# Refining a minibinder against a YCII-related protein

A lysine projects from a helix of the YCII-related domain-containing protein of *Jiulongibacter sediminis*, offering a binder both a charged tip and a nonpolar stem. Nearby lie hydrophobic side chains and the edge of a β-strand.

Target sequence: MPQYVITAHDFKDKNALKRRTEARPDHLEKAKELKDKGNFVKSAALLDENQNMNGSVMLMDFESEEELQQWLKSEPYILQKVWDKVDIAEAKIATL

Starting minibinder, 87 residues: QKKRRTITTKEIFEDGRKELVRILEKATKNGKNNNISSKDVKKAIDLYAAVKYLAQSDPDFRKQFNDLDAAFRRFLRRRRRRRRRRR

In silico complex, binder last:
């Protein structure tokens, strides 16, 4: 089963943080939905030098590349223009 | 194959739009209504919602969306007419 590290980078305009703040409830709701389906493992917001959120790391578990792509098309941070781009890497997530 | 890559929000919009167009073309092959699977209908509805959302904040995406919006609305109307005629 492929697992993924998704590293997302926010837009850099002055309103990007505001859009992230406004979208965050929808983002967390989507993450909960994915967790219930077994697709979400963990995530973290990345911080800039001023302690403002400017990106995300998502540890995800999808059965296929197609499922990952369908998630991105429904991800609130994509839809509400928070994430400008995402880096996708296949990974093996350690269990503790 | 696709072990490591970068995808932009613009590329996600384009991929979703193209996929929706392909489904709508299936539904209207040769200018006539075709039945498509309920799975494809649901996918078209979900893609339309996503593409519409992305188009609301970007003039370039909005221009591309207007033609797609019209095509999707025609698809829904044709689907409702077909149901009424199944008596």
């Amino acid at each position: 089963m492929p697992q993924y590290v998704i590293t997302a980078h926010d837009f850099k305009d002055k309103n990007a943080l505001k859009r992230r703040t406004e979208a965050r409830p929808d983002h967390l709701e989507k993450a909960k939905e994915l967790k219930d389906k077994g697709n979400f493992v963990k995530s973290a917001a990345l911080l800039d030098e001023n302690q403002n959120m400017n990106g995300s790391v998502m540890l995800m578990d999808f059965e296929s590349e197609e499922e990952l792509q369908q998630w991105l098309k429904s991800e609130p941070y994509i839809l509400q223009k928070v994430w400008d781009k995402v880096d996708i890497a296949e990974a093996k997530i350690a269990t503790l | 194959q696709k072990k490591r890559r970068t995808i932009t929000t613009k590329e996600i919009f384009e991929d979703g739009r193209k996929e929706l167009v392909r489904i709508l073309e299936k539904a209207t092959k040769n200018g006539k209504n075709n039945n498509i699977s309920s799975k494809d209908v649901k996918k078209a509805i979900d893609l339309y919602a996503a593409v519409k959302y992305l188009a609301q904040s970007d003039p370039d995406f909005r221009k591309q969306f207007n033609d797609l919006d019209a095509a999707f609305r025609r698809f829904l109307r044709r689907r409702r007419r077909r149901r009424r005629r199944r008596r």

That lysine, K73, initially meets I12 and D15 of the binder's first helix and L47 of its second. The binder's strand pairs with the target's through backbone hydrogen bonds to V86 and I88. In what follows, F11 and residues numbered 65 or higher belong to the target, and all others to the binder. Structures and binding effects alike are computed, so however plausible, they remain unmeasured predictions.

Each mutant is made from, and compared with, the parent sequence, meaning the best design so far.

## 1. T9K and G16W

With T9K and G16W in the first helix, predicted binding is greatly reduced. T9 hydrogen-bonds to the target backbone at W83 and D84, while G16 only grazes K73. The mutant cannot be placed reliably, so lost bonds and crowding are only possible explanations.

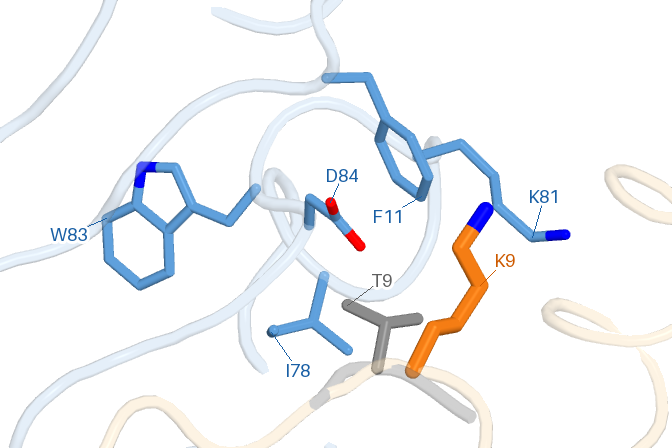
T9K overlaid on the earlier pose near target W83 and D84, with the old side chain gray, the new one orange and target residues blue. The close-ups each come from a single predicted structure, whose polar contacts are dashed; some don't hold up in repeat predictions, and the text doesn't count them.

## 2. K3R and R5Y

K3R with R5Y gives a better predicted binder, which becomes the parent sequence. On the strand, tyrosine replaces a salt bridge to target E65 with hydrogen bonds to E65 and Q69, and rests against E65 and I88. In the preceding loop, R3 keeps the backbone bond to E90 but loses the salt bridge. Tyrosine's combination of ring and hydroxyl may outweigh the lost charge pairs.

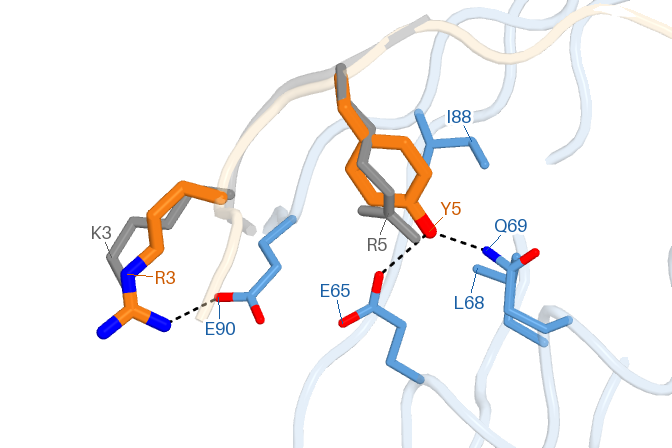
R5Y and K3R with target E65, Q69, I88 and E90.

## 3. I7L, E19Q and D46N

Predicted affinity increases with I7L, E19Q and D46N, and all are kept. Leucine, branching farther from the binder's strand than isoleucine, restores a contact with target I88 lost in the previous step. Q19 in the first helix hydrogen-bonds to Q70, while N46 in the second finds no lasting partner. Their contributions cannot be separated.

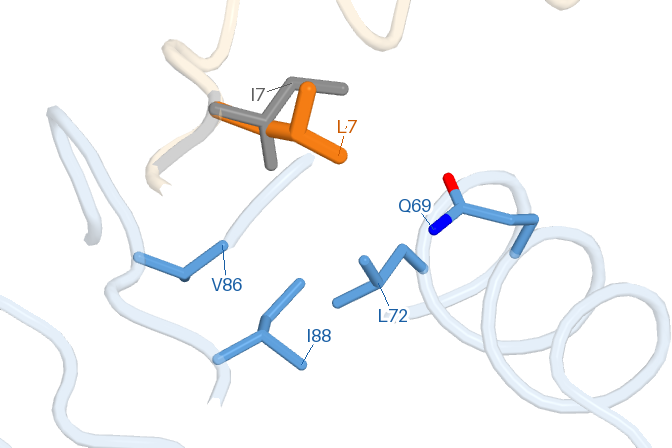
I7L among target Q69, L72, V86 and I88.

## 4. D15T and L54A

The pair D15T and L54A is predicted to be very damaging. No dependable complex emerges, but a neutral threonine cannot retain the salt bridge from D15 to target K73. L54, in the second helix, only brushes L79, making the lost charge the likelier cause.

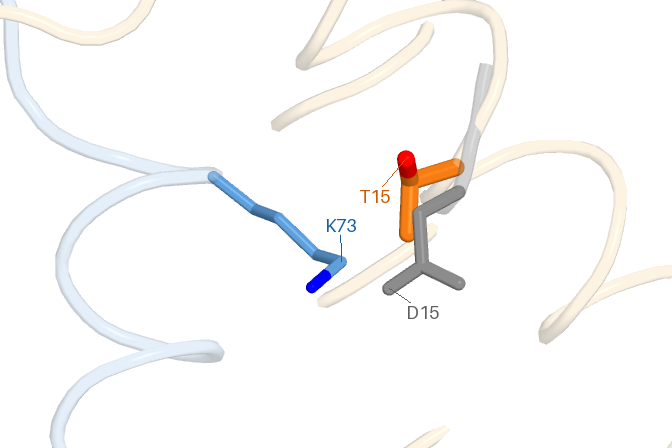
D15T overlaid on the earlier pose beside target K73.

## 5. L7W and T9Y

L7W and T9Y leave predicted binding essentially unchanged, and the parent sequence stays. W7 lies against target Q69 and L72 instead of I88. Y9 gives up a hydrogen bond to the W83 backbone but reaches F11 and K81, while binder F13 loses I78 and L79. Gains and losses apparently cancel.

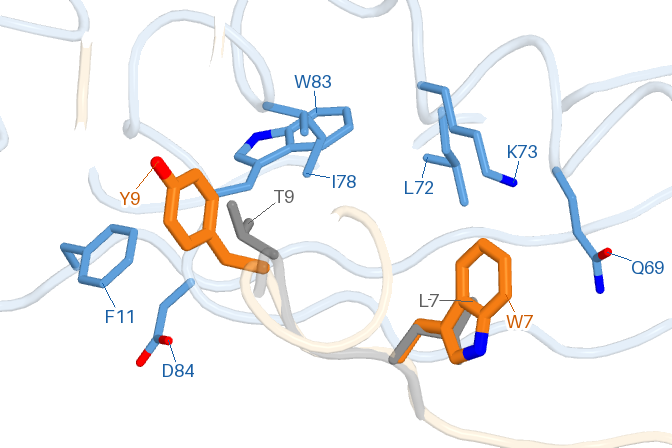
T9Y and L7W with target F11, Q69, L72 and I78.

## 6. T9L and Y53A

The mutant carrying T9L and Y53A comes out ahead in the prediction and is adopted. L9 trades the W83 bond for contact with target F11 while still touching I78, a nonpolar setting that plausibly suits leucine. A53 keeps L79 but releases Q80. Its smaller size may let the second helix settle, since A50 now meets K73 and L54 meets I78.

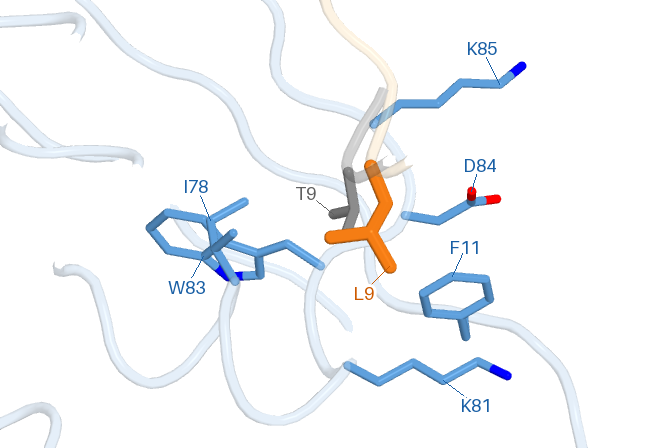
T9L beside target F11, I78 and W83.

## 7. L7A and L9M

Predicted affinity decreases sharply with L7A and L9M. Alanine preserves the backbone bond to target V86 but no longer reaches I88. Methionine stays against I78 yet loses F11 and the backbone bond to D84. The segment joining the binder's strand and first helix probably loosens.

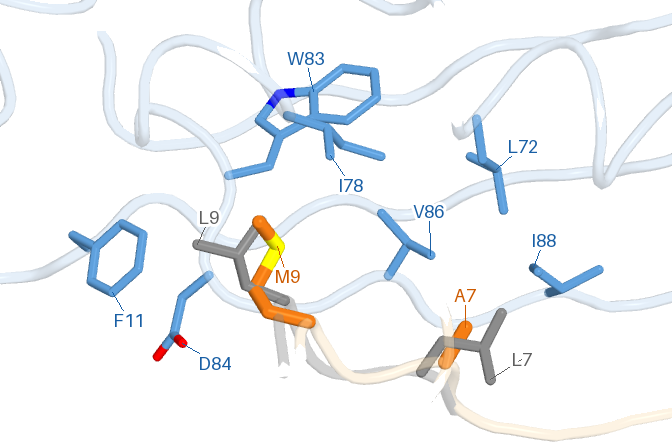
L9M and L7A with target F11, I78, D84 and I88.

## 8. R4Y and L47F

R4Y with L47F makes a poorer predicted binder. Either side chain at strand position 4 touches target A89. In the second helix, however, F47 loses leucine's contact with K73, and the D15 salt bridge disappears too. Disturbance around the lysine seems the more likely explanation.

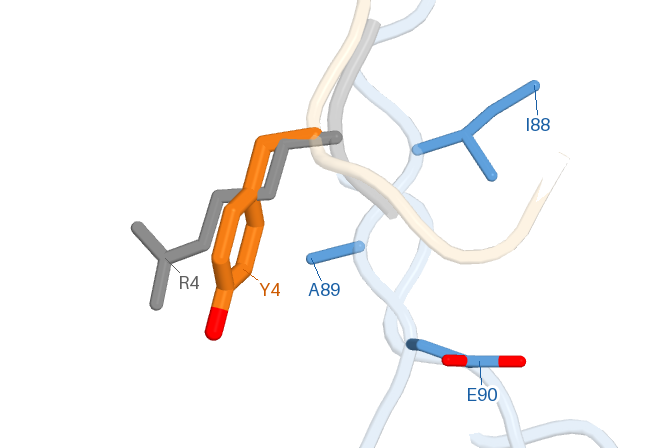
R4Y alongside target I88, A89 and E90.

## 9. R3K and L7W

Combining R3K and L7W reduces predicted binding. K3 regains its salt bridge to target E90, but W7 exchanges I88 for Q69. Hydrogen bonds from Y5 to Q69 and from L9 to D84 vanish, suggesting that the bulky indole unsettles its neighbours in this parent sequence.

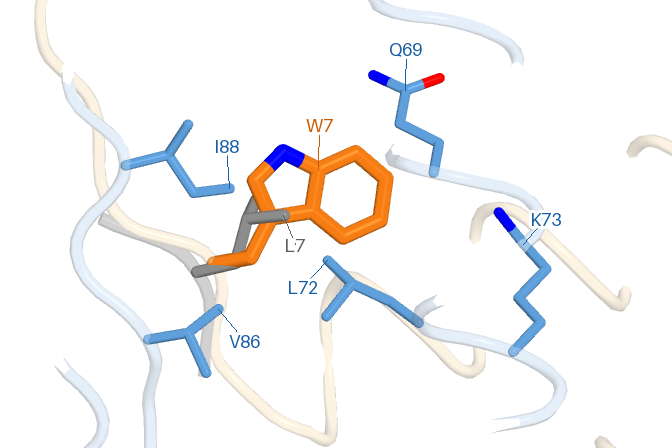
L7W near target Q69, L72 and I88.

## 10. Y5H and L7M

The strand substitutions Y5H and L7M come out far behind in the prediction. The shorter histidine still hydrogen-bonds to target E65 but misses Q69, while M7 touches both Q69 and I88. Tyrosine's reach may matter, although these modest changes hardly explain so large a drop.

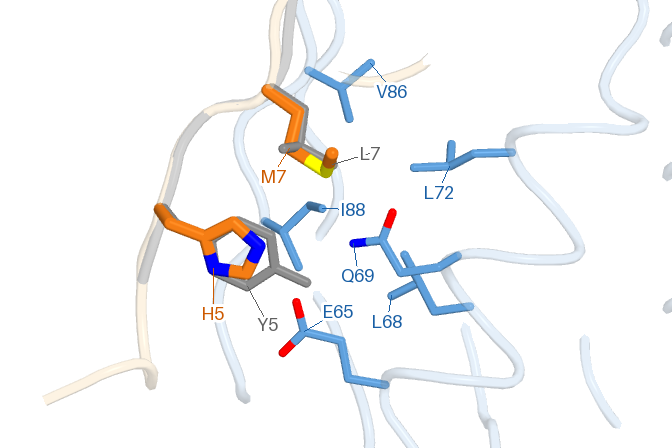
Y5H and L7M with target E65, Q69 and I88.

## 11. Y5F, D15E and K43G

Together, Y5F, D15E and K43G yield a much poorer predicted binder, with no trustworthy binding geometry. Phenylalanine lacks the hydroxyl that bonds to target E65 and Q69, and glutamate lengthens the partner of K73. Glycine removes a salt bridge to E66 and may weaken the second helix. Any of these could contribute.

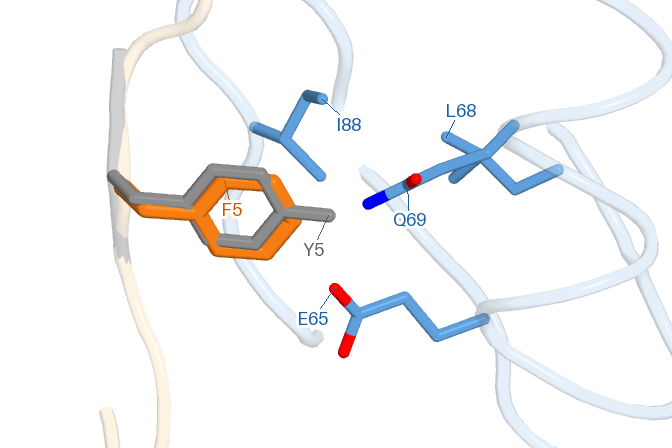
Y5F beside target E65, Q69 and I88.

## 12. L9R, I12Y and A53Y

L9R, I12Y and A53Y are predicted to be severely damaging as a set. In the parent sequence, these helical positions cover target F11, I78 and L79. Adding a charge and large rings may overfill this nonpolar patch, but the mutant's placement is too uncertain to tell.

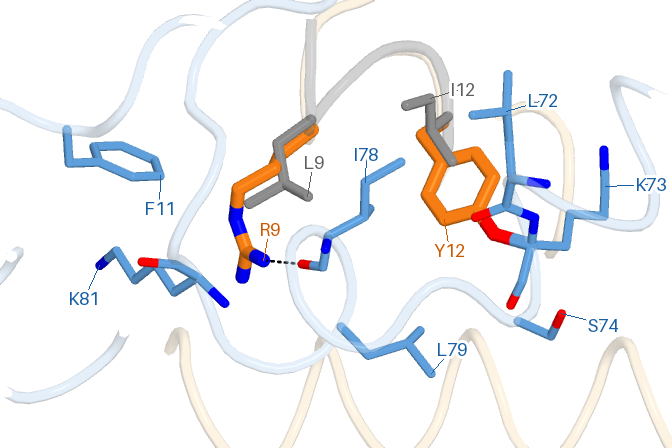
L9R and I12Y near target F11, K73, I78 and L79.

## 13. Y5M and A53L

Predicted binding is strongly reduced by Y5M and A53L. Methionine still lies against target E65 and I88 but cannot reproduce tyrosine's side-chain hydrogen bonds. L53 touches L79 as alanine does, yet nearby binder S57 loses its bond to the L79 backbone. Lost polar contacts may account for the decline.

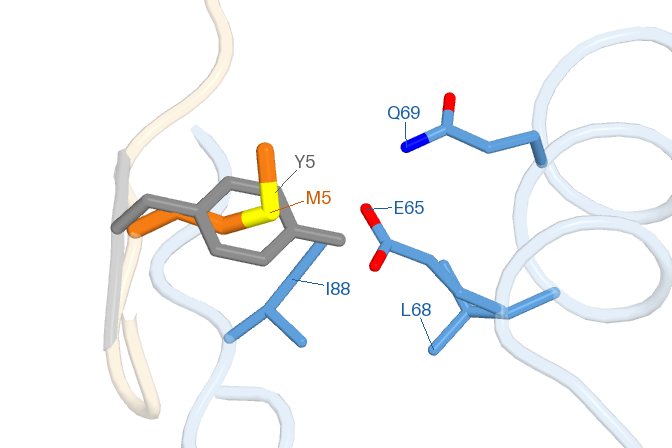
Y5M with target E65, Q69 and I88.

## 14. Y5L, K43R and A50R

With Y5L, K43R and A50R, predicted affinity decreases. The binder shifts and its strand changes register: L5 pairs with target V86 instead of I88, which R3 takes over. In the second helix, R43 loses the E66 salt bridge, while R50 reaches L79 and the K73 backbone. The new contacts apparently fail to compensate.

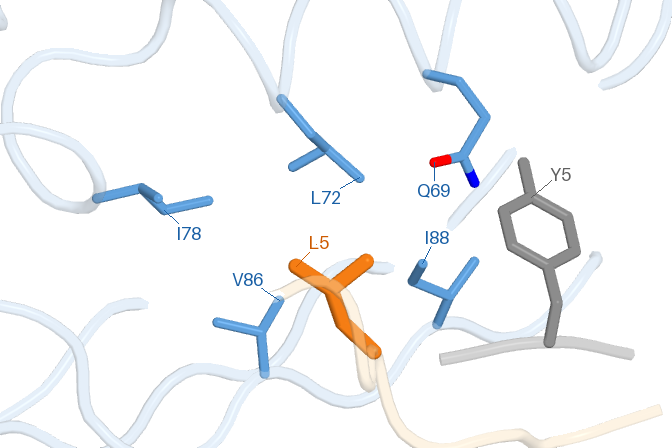
Y5L near target L72, V86 and I88, with the old binder overlaid on the new pose.

## 15. K43I and L47N

K43I and L47N, both in the second helix, are predicted to be advantageous and are carried forward. I43 leans against target Q70 in place of the E66 salt bridge. N47 turns a nonpolar contact with K73 into a hydrogen bond, and the previously unpaired N46 now bonds to Q70. Short amides seem well matched to this polar face of the target helix.

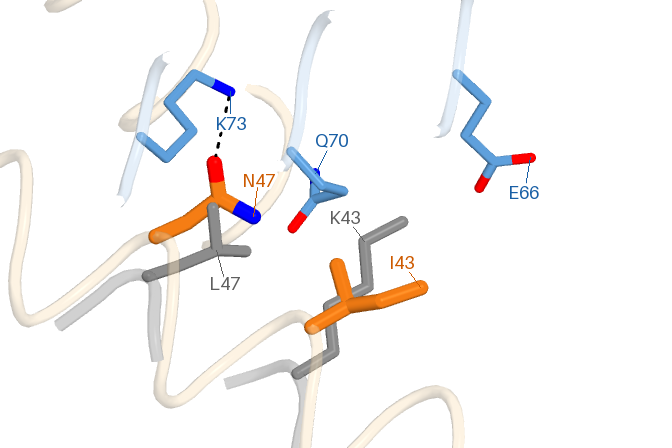
L47N and K43I facing target E66, Q70 and K73.

## 16. A49G and Q56K

Predicted binding is improved by A49G and Q56K, and both join the parent sequence. Helical position 49 has no persistent target contact before or after. Loop residue K56 gains a hydrogen bond to target K81 through its own backbone, and L54 regains I78. A local adjustment of the chain may therefore matter more than the added charge.

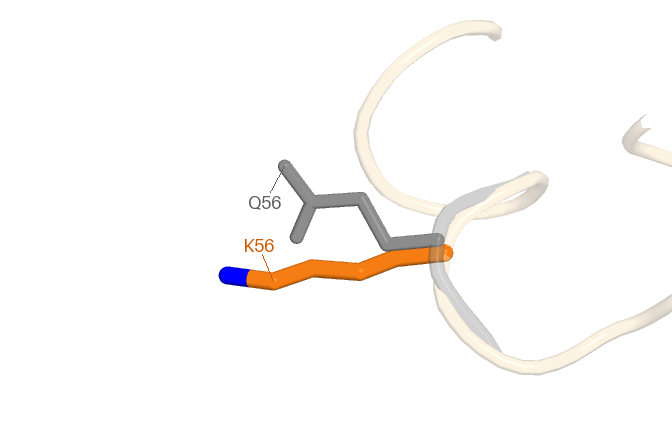
Q56K, with no target residue close enough to be drawn.

## 17. L9Q and N46Q

The L9Q and N46Q mutant comes out behind in the prediction. Q9 still touches target F11 and K81, but swaps packing against I78 for a bond to its backbone. The longer Q46 keeps only the bond to the Q70 backbone, and binder L54 and K56 release K81. Both polarity and side-chain length may be involved.

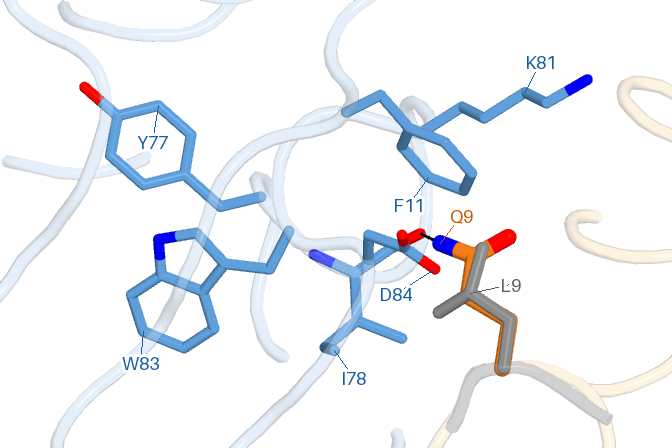
L9Q among target F11, I78 and K81.

## 18. I12M and N47L

I12M with N47L produces a far poorer predicted binder. In the first helix, M12 keeps target I78 but moves from K73 to L72. L47 touches K73 without asparagine's hydrogen bonds to Q70 and K73, and N46 loses its bond to the Q70 backbone. Erosion of this polar network is a plausible cause.

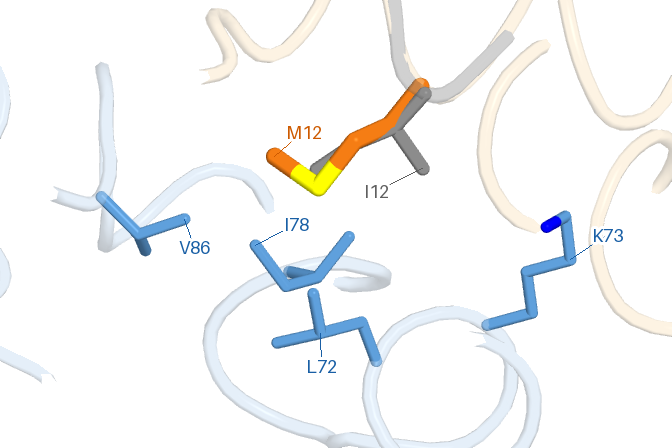
I12M beside target L72, K73 and I78.

## The resulting design

Mutant 16 is the best overall and a far better predicted binder than the starting design. It carries K3R, R5Y, I7L, T9L, E19Q, K43I, D46N, L47N, A49G, Y53A and Q56K.

Final sequence: QKRRYTLTLKEIFEDGRKQLVRILEKATKNGKNNNISSKDVKIAINNYGAVKALAKSDPDFRKQFNDLDAAFRRFLRRRRRRRRRRR

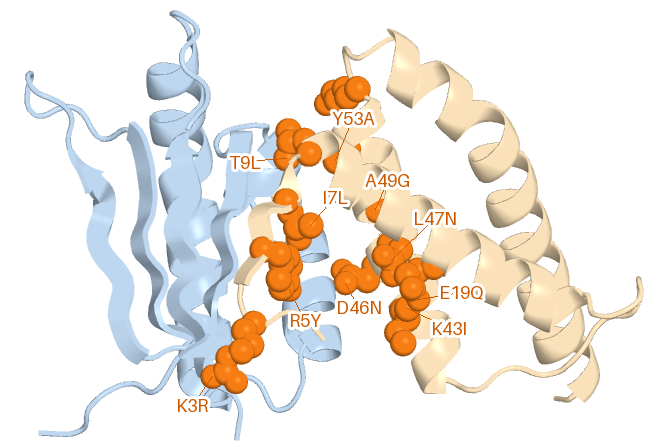
The whole final complex, with the target pale blue, the binder pale orange and side chains that differ from the start as orange spheres.

## What the target asks of a binder

Every mutant combines substitutions, so preferences at single positions are inferences. The predictions favor a binder whose residues 3 to 7 pair with the target strand from V86 to E90. Tyrosine at position 5 covers I88 while bonding to E65 and Q69, and leucine at 7 adds packing against I88. In the first helix, the predictions favor leucine at 9 against F11 and I78, isoleucine at 12 against K73 and I78, and aspartate at 15 to pair with K73.

On the second helix, the favored arrangement places isoleucine at 43 and asparagines at 46 and 47 along target Q70 and K73. Small alanines at 50 and 53 fit against K73 and L79, while L54 and the backbone of residue 56 engage K81.

The changes to avoid are those that accompany reduced predicted binding: replacing Y5 or D15, shrinking L7, putting a positive charge at position 9, enlarging I12 or A53, and returning position 47 to a hydrophobic side chain. Salt bridges to E65, E66 and E90 appear dispensable, since predicted affinity increases in mutants that exchange them for packing and hydrogen bonds.